Researcher: The site on this cyanobacterial PIN domain-containing protein mixes greasy side chains, charged groups and a strand with backbone available for hydrogen bonding. How does a minibinder cover the first while satisfying the others?

Target: MIHVVNLCEVYYNFYCDIGESETEKLIQELSDINIKTRFDLSSKFWRQVSQYKALIKRISLADCFALTLANQEKGILLTSDRKEFEPIIPLNICQINFIR

Starting binder: SRRRAARIIAEALGNPKKFAVFHLKNLDVLLLFRKLFQEHGIDDAETRRRVLARLAEKLGEDDPDRDIAELFAEAYAEVQQ

Folding the sequences together gives this model.
């Protein structure tokens, strides 16, 4: 799964490089390989996002959406961003698996 | 390495019981899998899942000389049996 806020960042980056038509194909392929888009924005969810941002000032607000989703779903956060996420492992927010 | 990334992503996508939350700025592995699915004409979501599960097992083996595309083709052939 991926939060729509994190998907926005993916879409923006590819849109700039390959345009709308190819970017839409990419987004469809993510859905076709079982990557569900999540739209979680309940009062509890966004408050938790905000608390993580306040606690972990070094990561972006968008990163806090990914952390909150992983925490609430008891999922594994898959990230290539070792510099940003390795220091927060002791906080025990979620299981983190570094792709790189 | 690209091989390690491919194994981890294939394992996550191949296992329906584990929830993986994607935080990726670079999509090379996902684009590689998309290309390979297109090349082999694999359109079925369950077939795609089974292929990636088998690919993850093959990528976990101790043979760094094997190309990802070759292991993908083997995984697909095995899923079709």
């Amino acid at each position: 799964m991926i939060h729509v806020v994190n998907l926005c960042e993916v879409y923006y980056n590819f849109y700039c490089d390959i345009g709308e038509s190819e970017t839409e194909k990419l987004i469809q392929e993510l859905s076709d390989i079982n990557i569900k888009t999540r739209f979680d924005l309940s009062s509890k969810f966004w408050r938790q996002v905000s608390q993580y941002k306040a606690l972990i000032k070094r990561i972006s607000l968008a990163d806090c959406f990914a952390l909150t989703l992983a925490n609430q779903e008891k999922g594994i956060l898959l990230t290539s961003d070792r510099k940003e996420f390795e220091p927060i492992i002791p906080l025990n927010i979620c299981q983190i698996n570094f792709i790189r | 390495s690209r091989r390690r990334a491919a194994r981890i992503i294939a394992e996550a996508l191949g296992n329906p019981k584990k929830f993986a939350v994607f935080h990726l700025k670079n999509l090379d592995v996902l684009l590689l899998f998309r290309k390979l699915f297109q090349e082999h004409g694999i359109d079925d979501a369950e077939t795609r899942r089974r292929v990636l599960a088998r690919l993850a097992e093959k990528l976990g083996e101790d043979d760094p000389d094997r190309d990802i595309a070759e292991l993908f083709a083997e995984a697909y052939a095995e899923v079709q049996q």

Modeller: The starting binder pairs a short strand with the target's and sets a helix on either side. All structures and binding effects here are computed predictions, not measurements.

Researcher: Were the binder to carry Ile8 to Val and Arg34 to Ala, how would it fare?

Modeller: Likely better, and this variant becomes the baseline. In the first helix, Val8 keeps contact with target Ile99 but gives up Asn97. In the second, Arg34 lay against target Glu29, which Ala34 only grazes. Fewer contacts don't explain a gain, and neither mutation is tested alone.

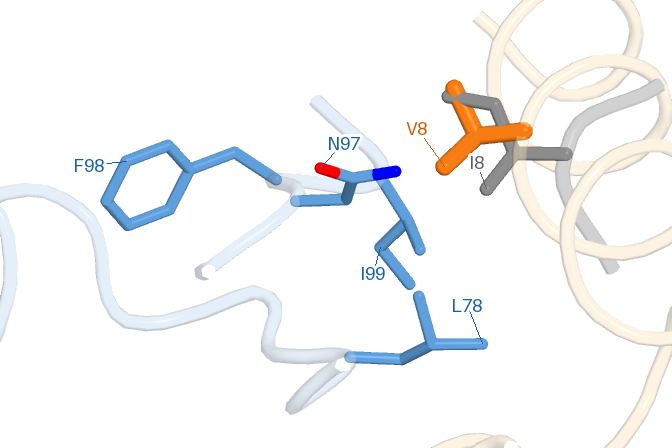
Ile8 to Val near target Asn97 and Ile99, with the old side chain gray, the new orange and target residues blue. Dashes in these pictures mark polar contacts in a single prediction; the text counts only contacts that most of the models share.

Researcher: Should Ala5 to Gly with Ala20 to Gly count as a gain in binding?

Modeller: No, a large loss is predicted. Gly5 trades packing on target Ile99 for a backbone hydrogen bond. Gly20, in the strand, keeps its backbone bond to target Met1 but loses Leu78. Glycine's flexibility may also loosen both helix and strand.

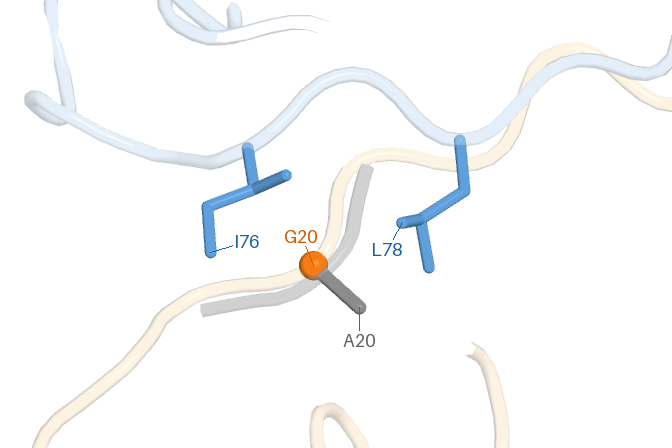
Ala20 to Gly beside target Ile76 and Leu78.

Researcher: Would binding be better or worse after Val8 to Ala, Phe19 to Tyr and Ala34 to Val?

Modeller: Worse, by the prediction. Ala8 hardly reaches target Ile99, where valine made proper contact. Tyr19 keeps phenylalanine's contacts, and Val34 rests more fully on target Glu29 and Ile33. The thinner cover over Ile99 is a plausible cost.

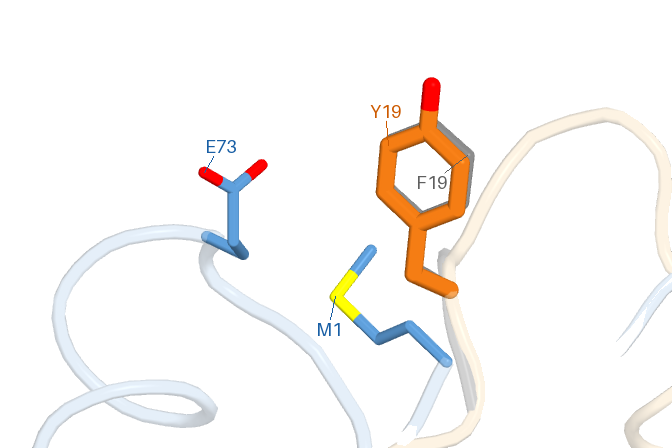
Phe19 to Tyr near target Met1 and Glu73.

Researcher: How would Phe19 to Trp, Ala20 to Ile and Phe22 to His fare?

Modeller: Likely far worse. The strand slips by one residue in the model. Ile20 takes Val21's place against target Leu69, Ala70 and Leu77, while His22 takes over His23's hydrogen bonds to target Asp63 and Thr79. Trp19 now pairs with target Met1. The new side chains seem to mimic their neighbours, inviting a poorer alignment.

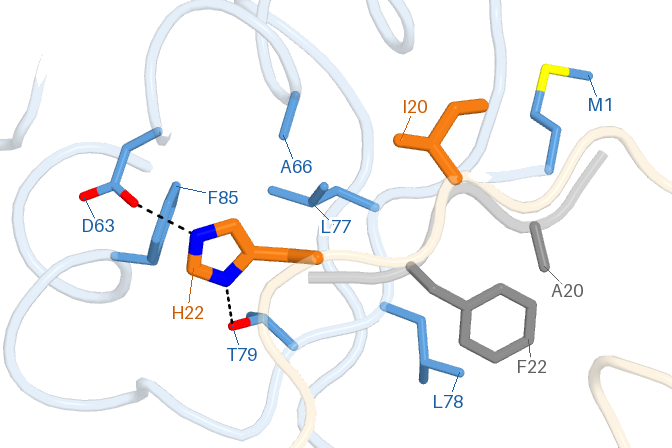
Phe22 to His and Ala20 to Ile among target Met1, Asp63, Leu77 and Thr79.

Researcher: Is Lys18 to Arg with Lys25 to Met a gain?

Modeller: No, it is expected to lose binding. Arg18, in the loop before the strand, keeps lysine's contacts with target Ile76 and Gln95 and adds hydrogen bonds to the backbone of Lys74 and Gly75. Met25 has no stable contact. Lys25 only brushes target Phe14 in the baseline, but pairs with target Asp81 in the starting model, so its charge may matter.

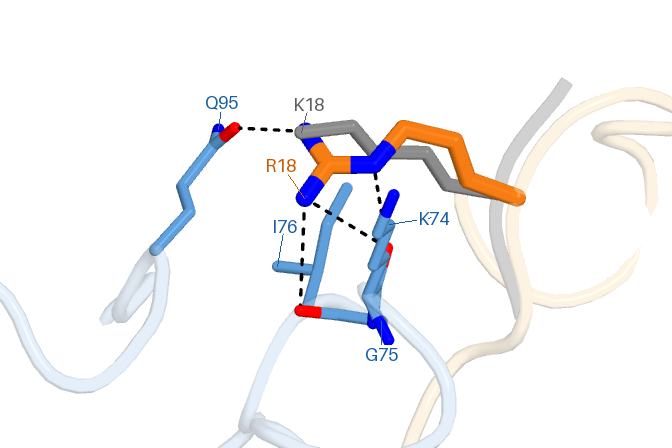
Lys18 to Arg with target Lys74, Gly75, Ile76 and Gln95.

Researcher: Better or worse after Ala20 to Tyr, Phe22 to Val and Arg48 to Trp?

Modeller: Much worse, apparently, with no reliable bound structure predicted. Ala20 and Phe22 both lay on target Leu78, and Arg48, in the third helix, bonded to the backbone of target Asp32. Tyrosine could crowd the strand while valine leaves a hollow, but that is inference.

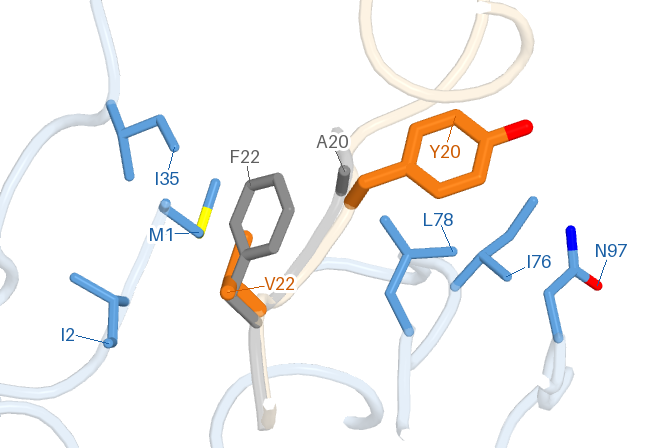
Phe22 to Val and Ala20 to Tyr near target Met1, Ile35 and Leu78.

Researcher: Were it to carry Leu27 to Met and Leu31 to Val, how would it compare?

Modeller: Likely worse than the baseline. Met27, in the loop after the strand, covers target Val10, Phe14 and Leu30 as leucine did. Val31 keeps target Leu26 but loses Glu29. Valine's shorter reach and weaker taste for helices may be responsible.

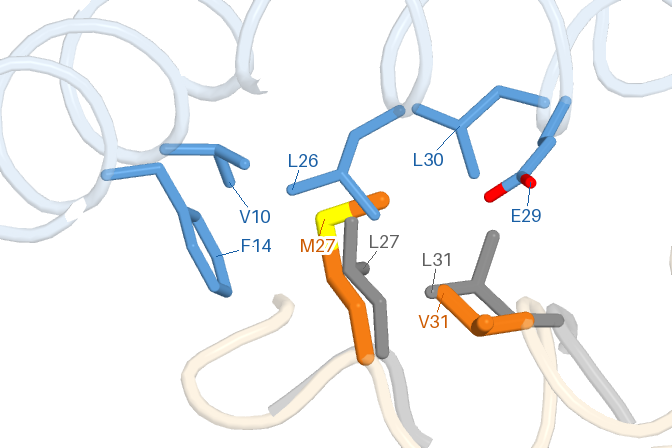
Leu27 to Met and Leu31 to Val facing target Val10, Phe14, Leu26 and Glu29.

Researcher: Should Phe19 to Glu with Glu57 to Lys be considered a gain?

Modeller: Yes, a predicted gain, and both enter the baseline. Glu19 retains contact with target Met1 and the backbone bond to Ile76, so this loop position evidently needs no ring. Position 57, in the third helix, has no lasting target contact either way. The contacts leave the improvement unexplained.

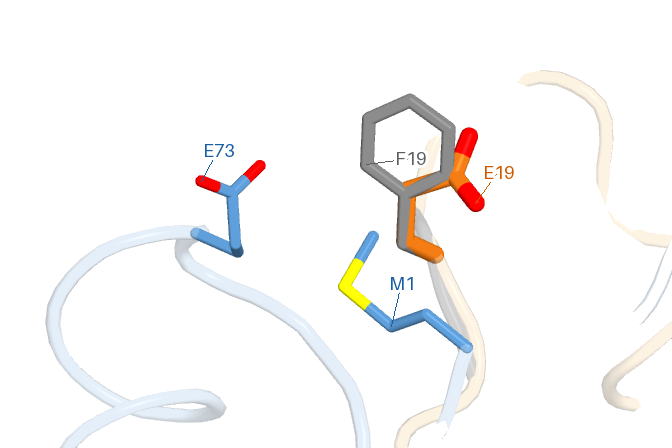
Phe19 to Glu near target Met1 and Glu73.

Researcher: Better or worse with Leu24 to Ile, Ala34 to Leu and Arg48 to Pro?

Modeller: Far worse in the prediction, which cannot place the binder with confidence. Leu24 only skimmed target Val10, and Ala34 skimmed target Glu29 and Ile33. Proline cannot supply Arg48's hydrogen bond to target Asp32 and tends to break helices, making it a reasonable suspect.

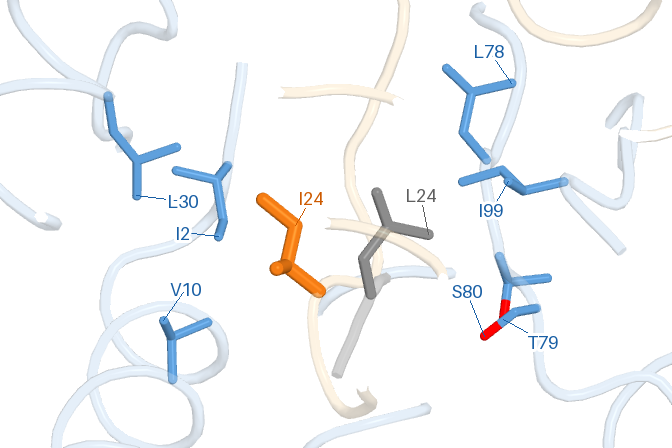
Leu24 to Ile amid target Val10, Leu30, Leu78 and Ile99.

Researcher: How would Ile9 to Val and Leu30 to Tyr fare?

Modeller: Likely worse. Val9 still touches target Ile99. Tyr30, in the second helix, keeps target Ile33 and Ile35 but loses the target's own Leu30, as does binder Leu27. A rigid ring with a polar tip may fit this greasy patch less well than leucine.

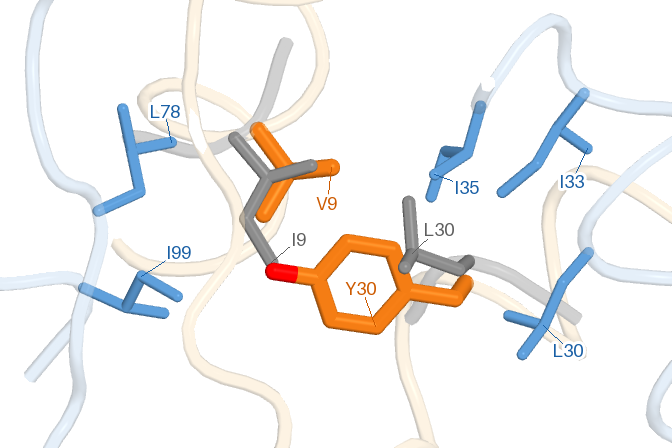
Leu30 to Tyr and Ile9 to Val with target Leu30, Ile33, Ile35 and Ile99.

Researcher: Is there a gain from Ala5 to Pro, Val21 to His and Leu24 to Met?

Modeller: No, the computed loss is large, and no dependable complex emerges. Val21 sat among target Met1, Leu69, Ala70 and Leu77, a nonpolar pocket probably ill suited to histidine. Proline may also distort the helix where Ala5 met target Ile99. The share owed to Met24 is unknown.

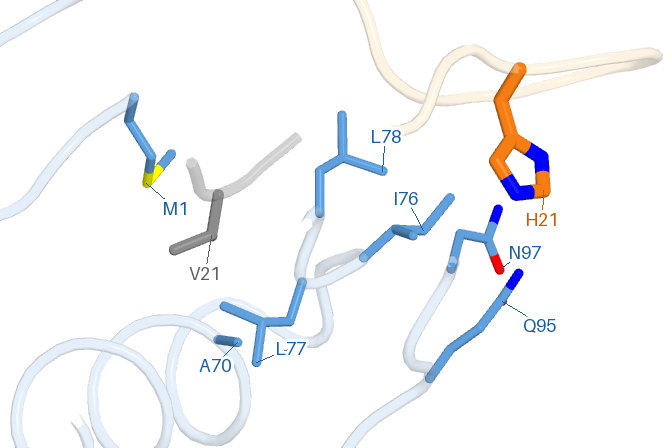
Val21 to His, overlaid on the baseline's pose, near target Met1, Ala70 and Leu77.

Researcher: Would it bind better or worse after Val21 to Phe and Leu31 to Trp?

Modeller: Much worse, the model suggests. Phe21 keeps the backbone pairing but loses target Leu77 and reaches toward Glu73 and Gly75, as though too big for the pocket. Trp31 gives up leucine's contacts with target Leu26 and Glu29 and finds no steady replacement.

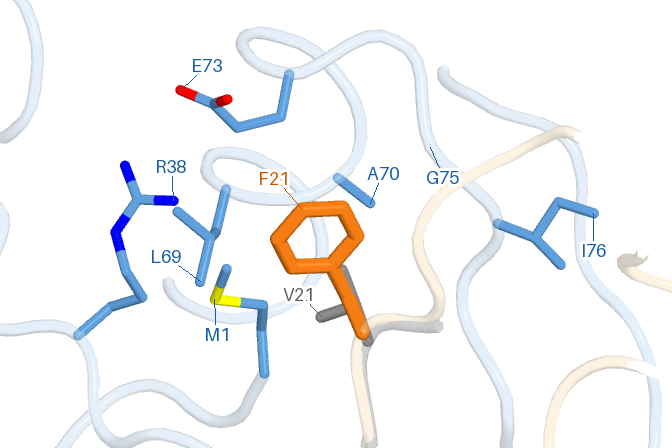
Val21 to Phe among target Leu69, Ala70, Glu73 and Gly75.

Researcher: Were the binder to carry Lys18 to Tyr and His23 to Trp, what then?

Modeller: Likely far worse, with no trustworthy binding pose. His23, on the strand, hydrogen-bonded to target Asp63 and Thr79 beside Phe85. Tryptophan is bulkier and probably cannot reproduce that arrangement. Lys18's bond to target Gln95 is also at stake, so the cause may be shared.

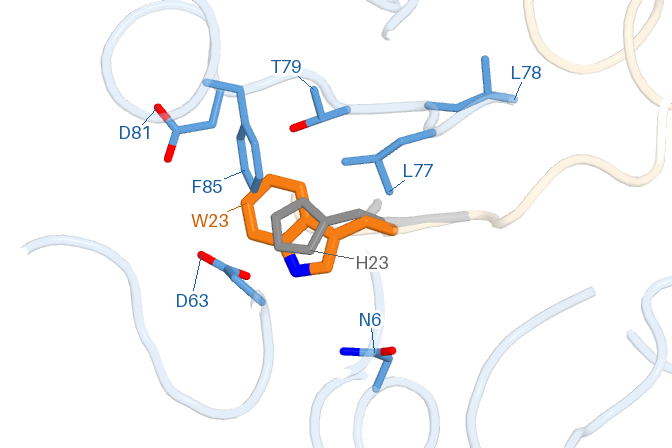
His23 to Trp near target Asp63, Thr79 and Phe85.

Researcher: Do Val21 to Ser, Leu24 to Met and Arg48 to His amount to a gain?

Modeller: No, a heavy loss is predicted, and the binder's placement is uncertain. Serine would leave Val21's pocket underfilled and put a hydroxyl among hydrocarbons. Histidine may not reach target Asp32 as Arg48 did. Met24 also appeared alongside His21, so its effect stays entangled.

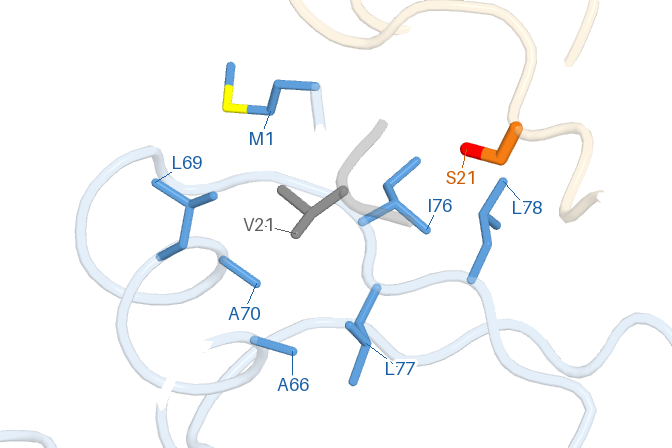
Val21 to Ser, overlaid on the baseline's pose, near target Leu69, Ala70 and Leu77.

Researcher: Better or worse after Lys18 to Arg, Leu27 to Met and Arg48 to Leu?

Modeller: Neither, predicted binding is similar, and the baseline stays. Arg18 and Met27 preserve their predecessors' contacts, while Leu48 swaps the bond to target Asp32 for packing on Ile33. That bond therefore looks dispensable. Unless effects cancel here, the earlier losses with Arg18 and Met27 point toward their partners, Met25 and Val31.

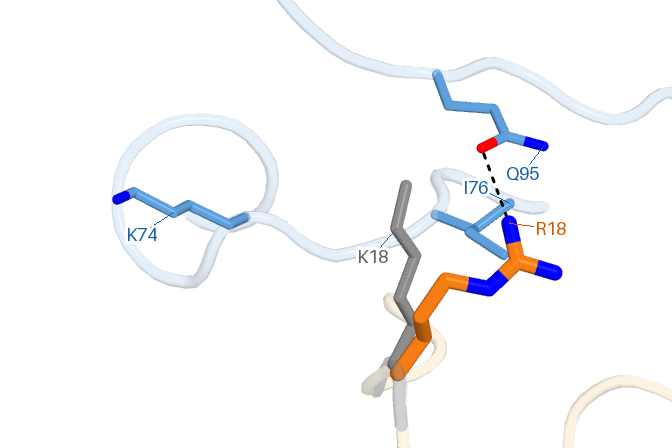
Lys18 to Arg beside target Lys74, Ile76 and Gln95.

Researcher: How would Arg4 to Ala, Val8 to Arg and Glu19 to Met fare?

Modeller: Likely far worse. Ala4 removes a positive charge near target Arg82, which might seem helpful, but makes no stable contact. Arg8 sets a charged side chain against target Ile99, and binder Ala5 loses hold of that residue. Met19 keeps glutamate's contacts. A disturbed first helix is one possible reading.

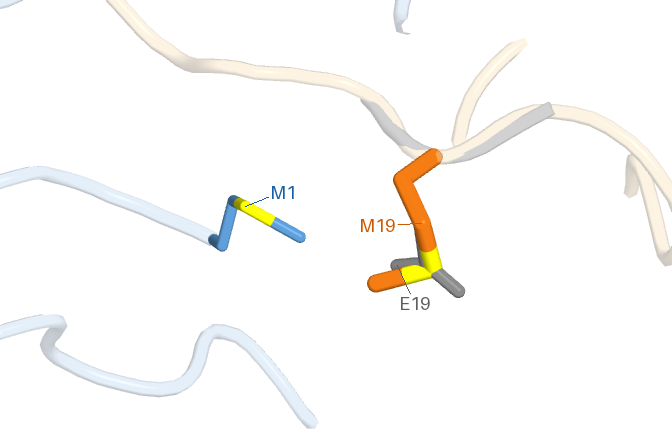
Glu19 to Met beside target Met1.

Researcher: Should Ala5 to Glu, Leu31 to Gln and Lys35 to Arg be considered a gain?

Modeller: Yes, they are predicted to gain binding, and all join the baseline. Glu5 keeps contact with target Ile99 and adds a salt bridge to Arg100. Gln31 still lies on target Leu26 and now hydrogen-bonds to Glu29. Position 35 stays without a steady contact. Both new polar pairings plausibly help, though neither is isolated.

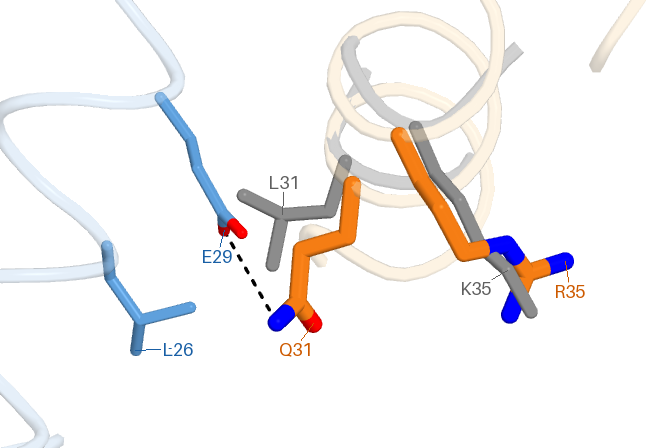
Leu31 to Gln and Lys35 to Arg with target Leu26 and Glu29.

Researcher: Which design comes out best overall?

Modeller: That one, with a confidently modelled interface and far better predicted binding than the start. It carries Glu5, Val8, Glu19, Gln31, Ala34, Arg35 and Lys57.

Final binder: SRRREARVIAEALGNPKKEAVFHLKNLDVLQLFARLFQEHGIDDAETRRRVLARLAKKLGEDDPDRDIAELFAEAYAEVQQ

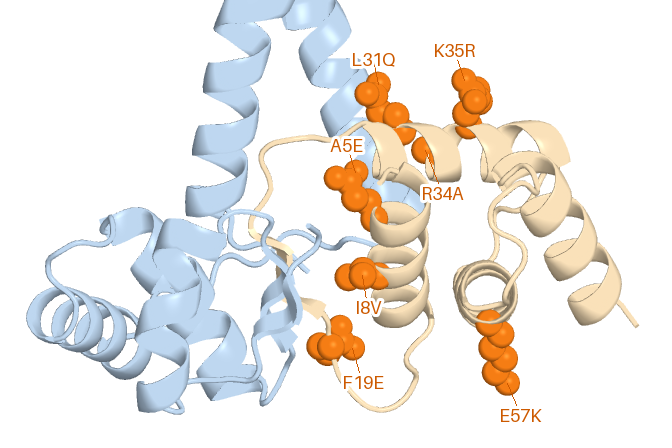
The whole final complex, target pale blue and binder pale orange, with side chains changed from the start as orange spheres.

Researcher: So what does this target want from a binder?

Modeller: The predictions favor an unchanged central strand, its backbone paired with target Met1, Ile76 and Leu78. That means small Ala20, compact nonpolar Val21 in the pocket by target Leu69 and Leu77, aromatic Phe22 over target Ile35 and Leu78, and His23 bonding to target Asp63 and Thr79.

Around it they favor aliphatic cover: Ile9 on target Ile99, Leu27 or perhaps methionine on target Phe14, and Leu30 on target Ile33 and Ile35. At the rim they favor polar partners, with Glu5 for target Arg100, Gln31 for target Glu29 and probably Lys25 for target Asp81.

Since the mutations come in groups, individual verdicts are tentative. Still, the predictions argue against glycine or proline in the contacting helices, bulky or polar replacements for Val21, and strand mutations that let the pairing slip.